A tryptophan sits in a loop of this target, a cytoplasmic protein from Bacillaceae, with acidic residues close by. The binder is an antibody Fv.

Target sequence: MENHVKKAHRFSLNNRKDLEKDTICGCFYCLKIFSPVEITEWWDNEDTAVCPHCGIDSVIGESSGFPITKMFLKEMHKERF

Starting design: VH: QVQLVESGPEMRKPGESLKISCKTSGYISRKLYIAWVRQLPGKGLQWMGIINLSNSDKRYHPSVQGHVTMSTDSSLTTAYLQWSSLKASDTGIYYCARALLMRGGTTLIESWGQGTLVTVSS VL: DIQLTQSPDSLAVSLGERATINCKSSQSLLDSKTGKNALAWYQHKSGQPPKLLFFWASNRESGVSDRFSGSGSGTDFTLTIDNLQAEDVALYYCQHYYDDIYNFGQGTKLEIK

In silico complex, binder last:
């Protein structure tokens, strides 16, 4: 349980294929929850999502298996930032 | 959460060398940037430069170019700021800060170390 | 390089009132491709490291009170503090991150009247 948040961050890297199949994602920097179709910029050879709201590569999608909720995103924020 | 811990206060005479450190701890991104910002007596904050810890790419403010050197350790978790020859006018507080890579390729200072007091006097 | 000039250099505001701090850039900070202004605001209290308040001019950093707001575009930016509290006494700085050299403004000292 407590290690759950630490394991989630790797799903914010090289996540394009997964996000293209997802209907919901969230940013664990600015805590916004949104549709992956809003993503217009990708890093790491066009494979890592950049948040369209805050401009940071901190996006996680539902296919990660982690809950896309403000509570969980806030916990990821505390761990990473 | 990420922590930035700077080395302790330093006392030097003009002409002496100095190397101060900024150790990062907690969860660290592979896109880790450290900025150095100083506050001289009676002045505001002055951006000195930034280093990408992962590849040692760096930029200096022109006012300190050639006077200071930024570097990192082999573990890529500690940033250094060093002088080969200090001046009295270098007296001040030196902050290291974590900077985040932003859309468009710029960087944003997100969190700060506690600062290192450097005193240079005869 | 791009210079930032803050106004006023200092101000005193009564508790519960509004404080307004301006930052003017020597050239536009607006990236026309992204529609974002590369400007941040920092609070620096005595004995503490600086704290990020806003980035992209108006994006509030996590943990910053909703009494604070950032606004402006191009060359003119404003930090506003509503319902001023004693804990808001600090130096306030704008900083740009538009090009290669990320200058701060000179700072604005905020005090309780």
């Amino acid at each position: 349980m407590e290690n759950h948040v630490k394991k989630a961050h790797r799903f914010s890297l090289n996540n394009r294929k997964d996000l293209e199949k997802d209907t919901i994602c969230g940013c664990f920097y600015c805590l916004k929850i949104f549709s992956p179709v809003e993503i217009t910029e990708w890093w790491d050879n066009e494979d890592t999502a950049v948040c369209p709201h805050c401009g940071i590569d901190s996006v996680i999608g539902e296919s990660s298996g982690f809950p896309i909720t403000k509570m969980f995103l806030k916990e990821m924020h505390k761990e990473r930032f | 959460q990420v922590q930035l811990v700077e080395s302790g206060p330093e006392m030097r005479k003009p002409g002496e060398s100095l190397k101060i450190s900024c150790k990062t701890s907690g969860y660290i991104s592979r896109k880790l940037y450290i900025a150095w910002v100083r506050q001289l007596p009676g002045k505001g904050l002055q951006w000195m430069g930034i280093i990408n810890l992962s590849n040692s790419d760096k930029r200096y403010h022109p006012s300190v170019q050639g006077h200071v050197t930024m570097s990192t350790d082999s573990s890529l978790t500690t940033a250094y700021l060093q002088w080969s020859s200090l001046k009295a006018s270098d007296t001040g507080i030196y902050y290291c800060a974590r900077a985040l890579l932003m859309r468009g390729g710029t960087t944003l200072i997100e969190s700060w170390g506690q600062g290192t007091l450097v005193t240079v006097s005869s | 390089d791009i210079q930032l000039t803050q106004s006023p250099d200092s101000l005193a505001v009564s508790l519960g009132e509004r404080a307004t701090i301006n930052c003017k850039s020597s050239q536009s900070l607006l990236d026309s491709k992204t529609g974002k202004n590369a400007l941040a605001w920092y609070q620096h209290k005595s004995g503490q490291p600086p704290k990020l308040l806003f980035f992209w001019a108006s994006n509030r950093e996590s943990g910053v009170s909703d009494r604070f707001s950032g606004s402006g575009s191009g060359t003119d930016f404003t930090l506003t503090i509503d319902n001023l509290q004693a804990e808001d006494v600090a130096l306030y700085y704008c900083q740009h991150y538009y090009d290669d050299i990320y200058n701060f403004g000179q700072g604005t000292k905020l005090e309780i009247k």

HC and LC mark the binder's heavy and light chains, each numbered sequentially, and unprefixed residues, such as that tryptophan, W43, are the target's. All structures and binding outcomes here are computed, and none has been measured. The starting design is the first lead.

HC S29 hydrogen-bonds to R80, and framework residue LC F55 lies against Y29 and C54. What happens to binding with HC S29R/LC F55Y? It probably stays level, so the lead is unchanged. The arginine forms a salt bridge with D57 instead, the tyrosine keeps the same neighbours, and HC Y27 loses H9. Gains and losses may cancel.

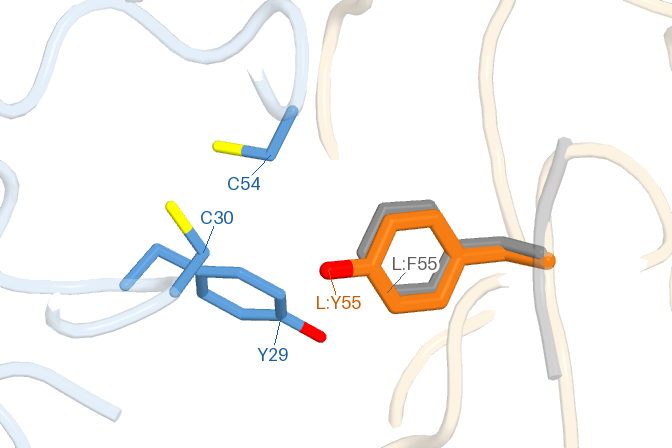
LC F55Y beside Y29, C30 and C54, with the old side chain gray, the new one orange and the target's residues blue. In every panel, a dashed line is a polar contact in that particular model; some don't hold up in repeat predictions, and the text doesn't count them.

HC K31, in CDR-H1, rests on W43 and forms salt bridges with D44 and D57, while HC M102, in CDR-H3, touches I56. Is the HC K31R/M102L variant a stronger binder than the current lead, or a weaker one? A stronger one, by prediction, and it becomes the lead. Leucine still meets I56, and arginine keeps the lysine's partners while also lying against D57. Its broad, flat charged group may suit this aromatic and acidic patch, though either swap could be responsible.

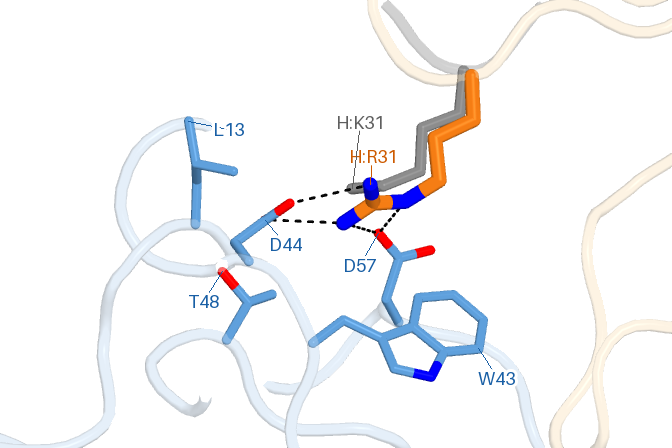
HC K31R among L13, W43, D44, T48 and D57.

HC L101 leans on W43, and HC G104 only grazes E41. Suppose HC L101I/G104R were present: would the design bind more poorly? Yes, it is predicted to. Isoleucine still meets W43, and the arginine gains no salt bridge with E41. The contacts do not explain the loss, although a branched or bulky residue could constrain the loop.

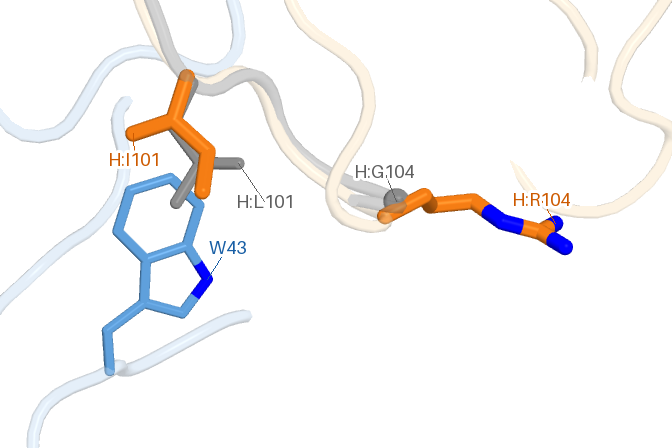
HC L101I/G104R near W43.

HC R31 engages W43, D44 and D57, and HC L101 shares W43 with it. Does binding survive HC R31S/L101I intact? No, it is expected to weaken sharply. Isoleucine stays on W43, but serine has no lasting contact. HC R30 now lies against W43 and D57, apparently without making up for the missing salt bridges.

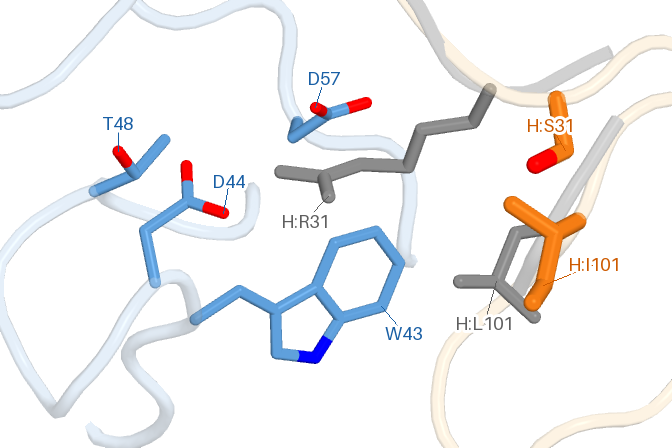
HC R31S/L101I with W43, D44, T48 and D57.

HC Y27 lies against R80 and hydrogen-bonds to it, while HC R103 pairs with E41 and bonds backbone to backbone with G55. Is the interaction likely to be reinforced by HC Y27D/R103N? No, it is likely to be badly undermined. The binder adopts a different pose, with the aspartate making no stable contact and the asparagine meeting S12, F28, D57 and R80. The original residues may help fix the orientation.

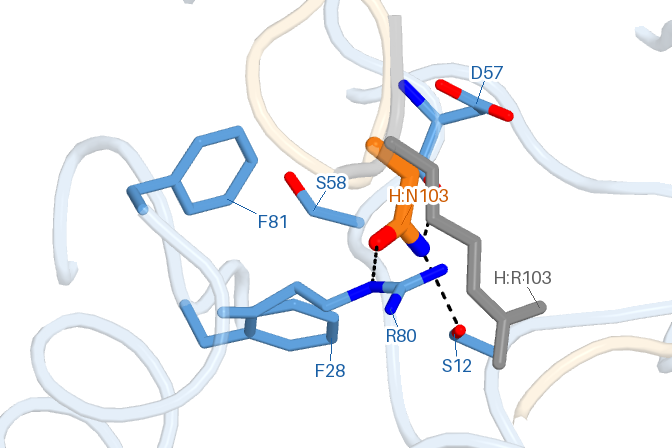
HC R103N, with the old binder laid onto the new pose, near S12, F28, D57, S58, R80 and F81.

HC N55, in CDR-H2, has no regular partner, and LC E61, in CDR-L2, touches and hydrogen-bonds to Y29. How does binding respond to HC N55D/LC E61D? It probably stays level, and neither swap is kept. HC D55 is also unengaged. The shorter LC D61 no longer nestles against Y29 but keeps the hydrogen bond, which may be the part that matters.

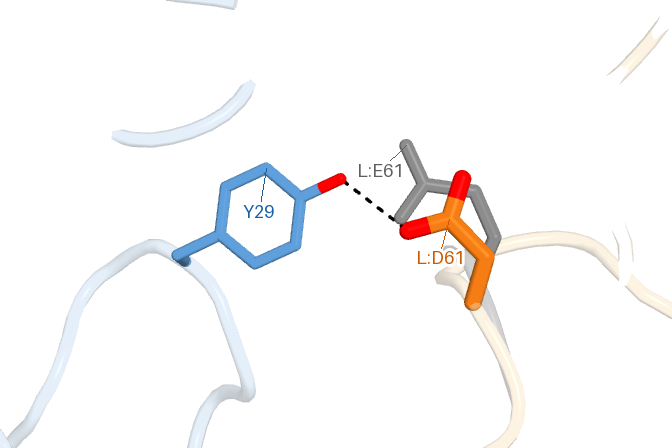
LC E61D beside Y29.

HC R31 pairs with D44 and D57, and HC L100 sits against Y29 and F81. Which better describes HC R31N/L100I, stronger than the current lead or weaker? Weaker, in the prediction. Isoleucine keeps the aromatic neighbours and adds I56, but asparagine finds no partner. The lost charge pairing is the likelier cause.

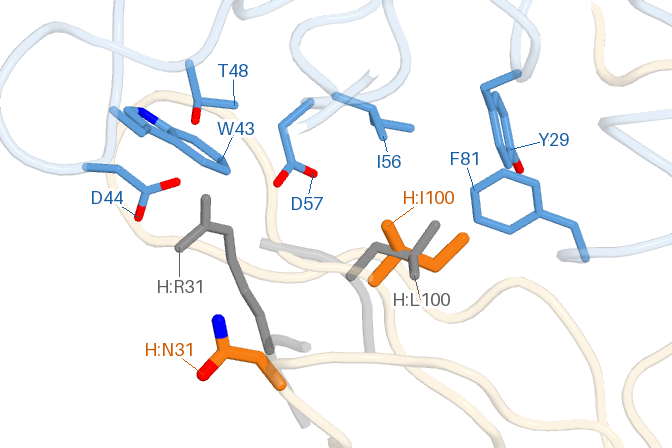
HC R31N/L100I with Y29, W43, D44, T48, I56, D57 and F81.

HC L101 and HC L102 cover W43 and I56 respectively. Would HC L101M/L102I make a poorer binder? No, it is modelled as about as good, and the lead stands. Methionine holds W43, and isoleucine touches G55 as well as I56. These spots seem to accept some other nonpolar chains of similar size.

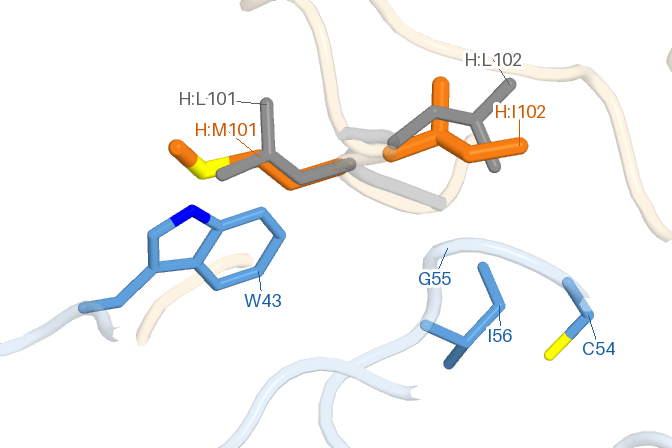
HC L101M/L102I with W43, C54, G55 and I56.

With those same leucines on W43 and I56 as the starting point, does binding come through HC L101I/L102F intact? No, predicted binding falls steeply. Isoleucine meets W43 and phenylalanine reaches G55 and I56, but HC R103 loses its backbone bond to G55. The ring may crowd the loop, although HC L101I, present in earlier losses too, could share the blame.

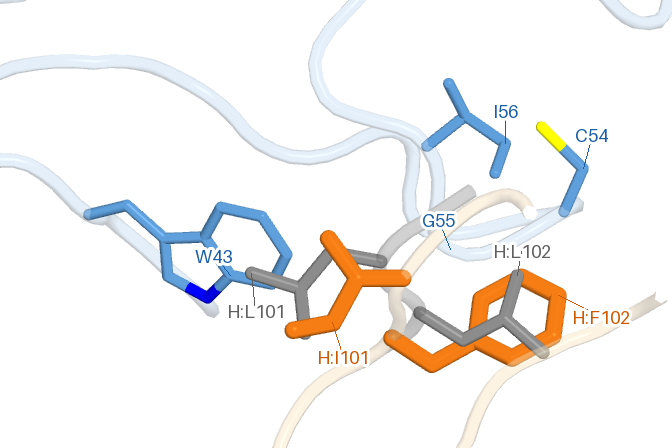
HC L101I/L102F with W43, C54, G55 and I56.

In the current lead, HC R30 bonds to S12, touches L13 and pairs with D57, close to the like charge of R80. HC R98 rests on F81. Is HC R30Y/R98K likely to reinforce the interaction? No, it is likely left as is, and the lead stays. Tyrosine hydrogen-bonds to D44, and lysine just brushes R80 and F81. Relief from repulsion may offset the lost contacts.

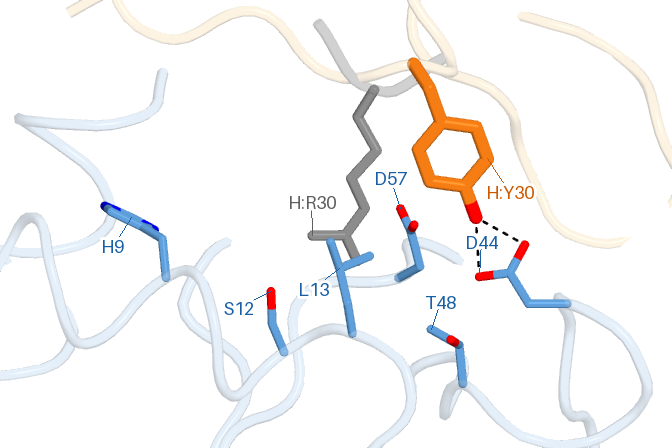
HC R30Y among H9, S12, L13, D44, T48 and D57.

HC R31 spans W43, D44 and D57, while HC L100 meets Y29 and F81. What becomes of binding with HC R31T/L100I? It probably deteriorates. Isoleucine again adds I56, but threonine does not hold the target. Like serine and asparagine, it seems to lack the length and charge this patch calls for.

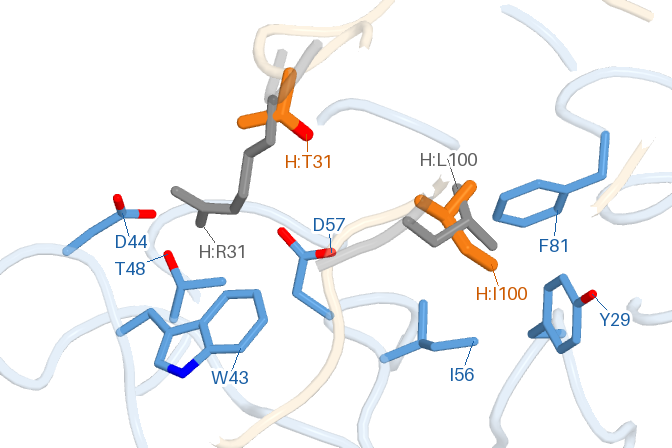
HC R31T/L100I with Y29, W43, D44, T48, I56, D57 and F81.

HC R30 and HC R31 both pair with D57, the former also reaching S12 and L13, the latter W43 and D44. Is HC R30Y/R31N stronger or weaker than the current lead? Much weaker, as computed. Neither new residue keeps a contact. HC R30Y was tolerated in a variant that retained HC R31, so stripping both charges from this loop is the probable trouble.

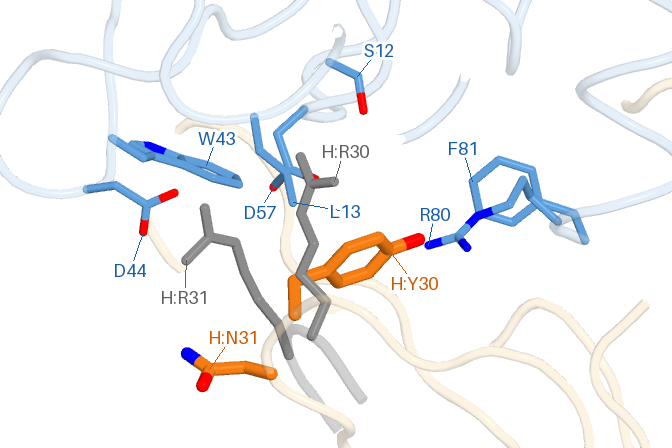
HC R30Y/R31N with S12, L13, W43, D44, D57, R80 and F81.

HC R31 lies on W43 while pairing with the aspartates, and HC G104 skims E41. Suppose the binder carried HC R31L/G104E: would it be poorer? Yes, far poorer by prediction. Leucine, though hydrophobic, fails to settle on W43, and glutamate brings a negative charge close to E41. Lost attraction and added repulsion plausibly combine.

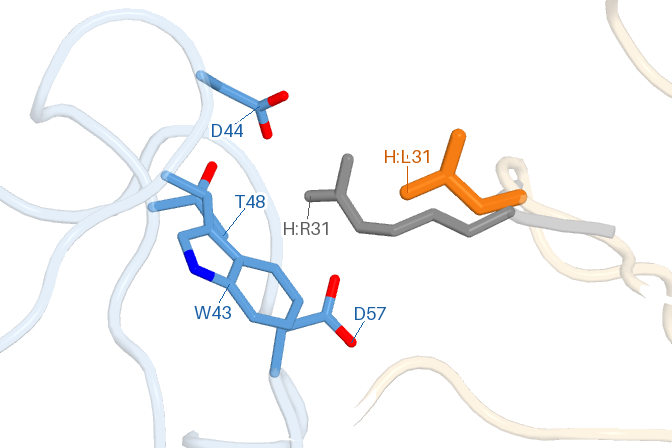
HC R31L with W43, D44, T48 and D57.

Neither HC L32 in CDR-H1 nor LC D31 in CDR-L1 has a lasting contact with the target. Does binding survive HC L32D/LC D31N? Yes, it is predicted to improve, and this variant becomes the lead. HC D32 forms a salt bridge with R80, while LC N31 remains unengaged. The new charge pair is the likelier source, apparently outweighing the loss of HC Y27's hydrogen bond to R80 and the approach of HC R98's like charge.

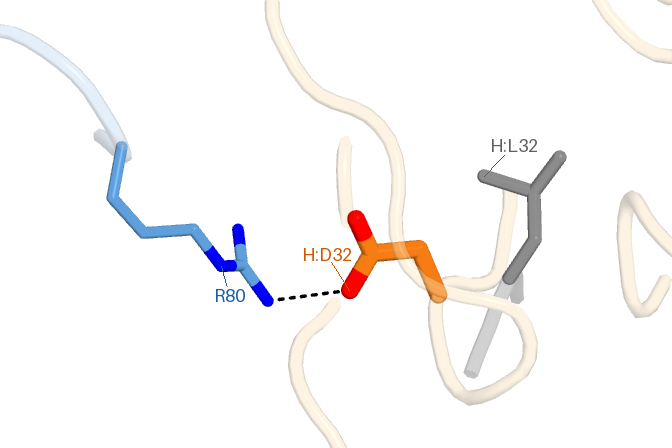
HC L32D beside R80.

In CDR-L2, LC N59 hydrogen-bonds to the backbone of H53, and LC E61 touches and bonds to Y29. Is the interaction likely to be reinforced by LC N59H/E61F? No, it is likely to be severely undermined. Histidine keeps the H53 bond and adds C54, but phenylalanine scarcely reaches Y29. Since aspartate kept the Y29 bond in a variant that held level, losing it is a plausible cause.

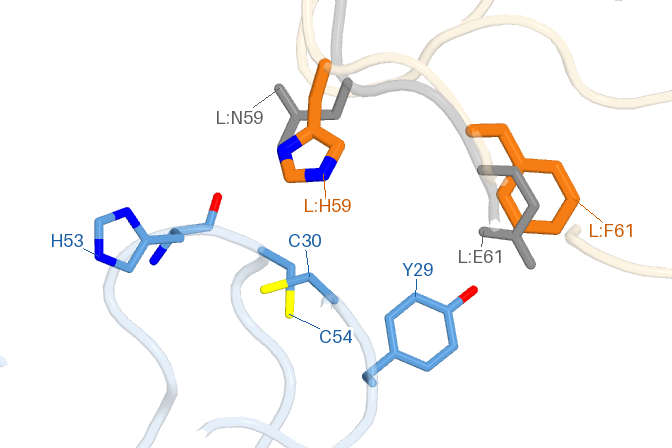
LC N59H/E61F with Y29, C30, H53 and C54.

LC N59 bonds to the H53 backbone, and LC S62 makes only glancing contact with H77. What happens to binding with LC N59L/S62L? It probably improves, and the variant takes the lead. LC L59 gives up the hydrogen bond and settles against C54, while LC L62 covers the target's L31 and H77. Burying more nonpolar surface seems to repay the lost bond, though the swaps' shares cannot be separated.

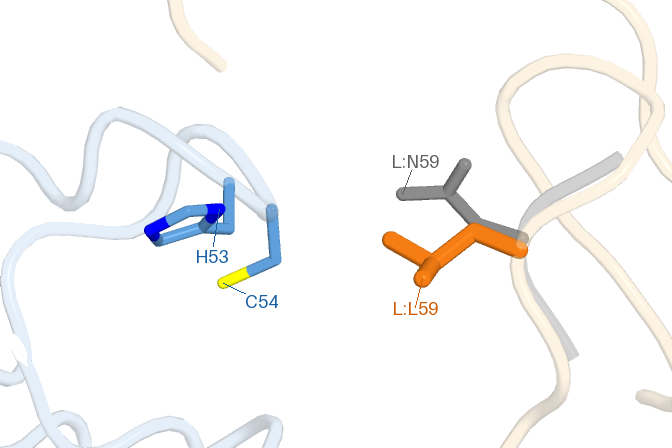
LC N59L beside H53 and C54.

This last lead is the best design overall. It carries HC K31R/L32D/M102L and LC D31N/N59L/S62L, and is predicted to bind far better than the start, with a confidently modelled interface.

Final design: VH: QVQLVESGPEMRKPGESLKISCKTSGYISRRDYIAWVRQLPGKGLQWMGIINLSNSDKRYHPSVQGHVTMSTDSSLTTAYLQWSSLKASDTGIYYCARALLLRGGTTLIESWGQGTLVTVSS VL: DIQLTQSPDSLAVSLGERATINCKSSQSLLNSKTGKNALAWYQHKSGQPPKLLFFWASLRELGVSDRFSGSGSGTDFTLTIDNLQAEDVALYYCQHYYDDIYNFGQGTKLEIK

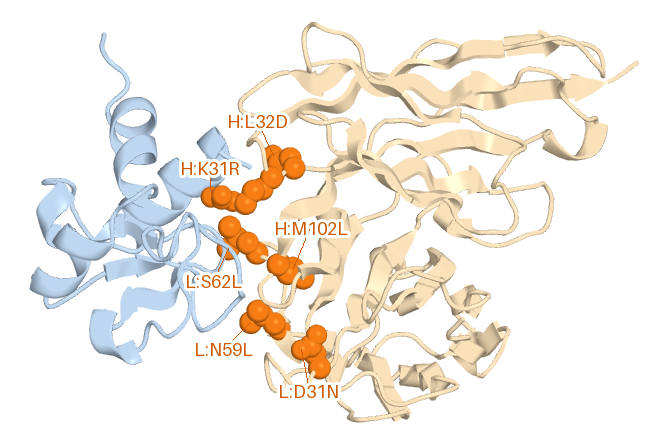
The whole final complex, with the target pale blue, the binder pale orange and the side chains that differ from the start as orange spheres.

The predictions favor, most clearly, a long, positive side chain at HC 31 to lie on W43 and pair with D44 and D57. Every variant with a neutral residue there loses ground. They also favor an acid at HC 32 facing R80, and keeping HC Y27 against R80 and HC R103 against E41 and G55. Medium-sized nonpolar chains suit HC 100 to 102, which cover Y29, F81, W43 and I56. On the light chain, the preference is for an acid at LC 61 to hydrogen-bond with Y29, and leucines at LC 59 and LC 62 over C54, L31 and H77.

Because the swaps come in pairs, the cautions are inferences: avoid isoleucine at HC 101, a bulky ring at HC 102 or LC 61, and a large charged residue in place of HC G104.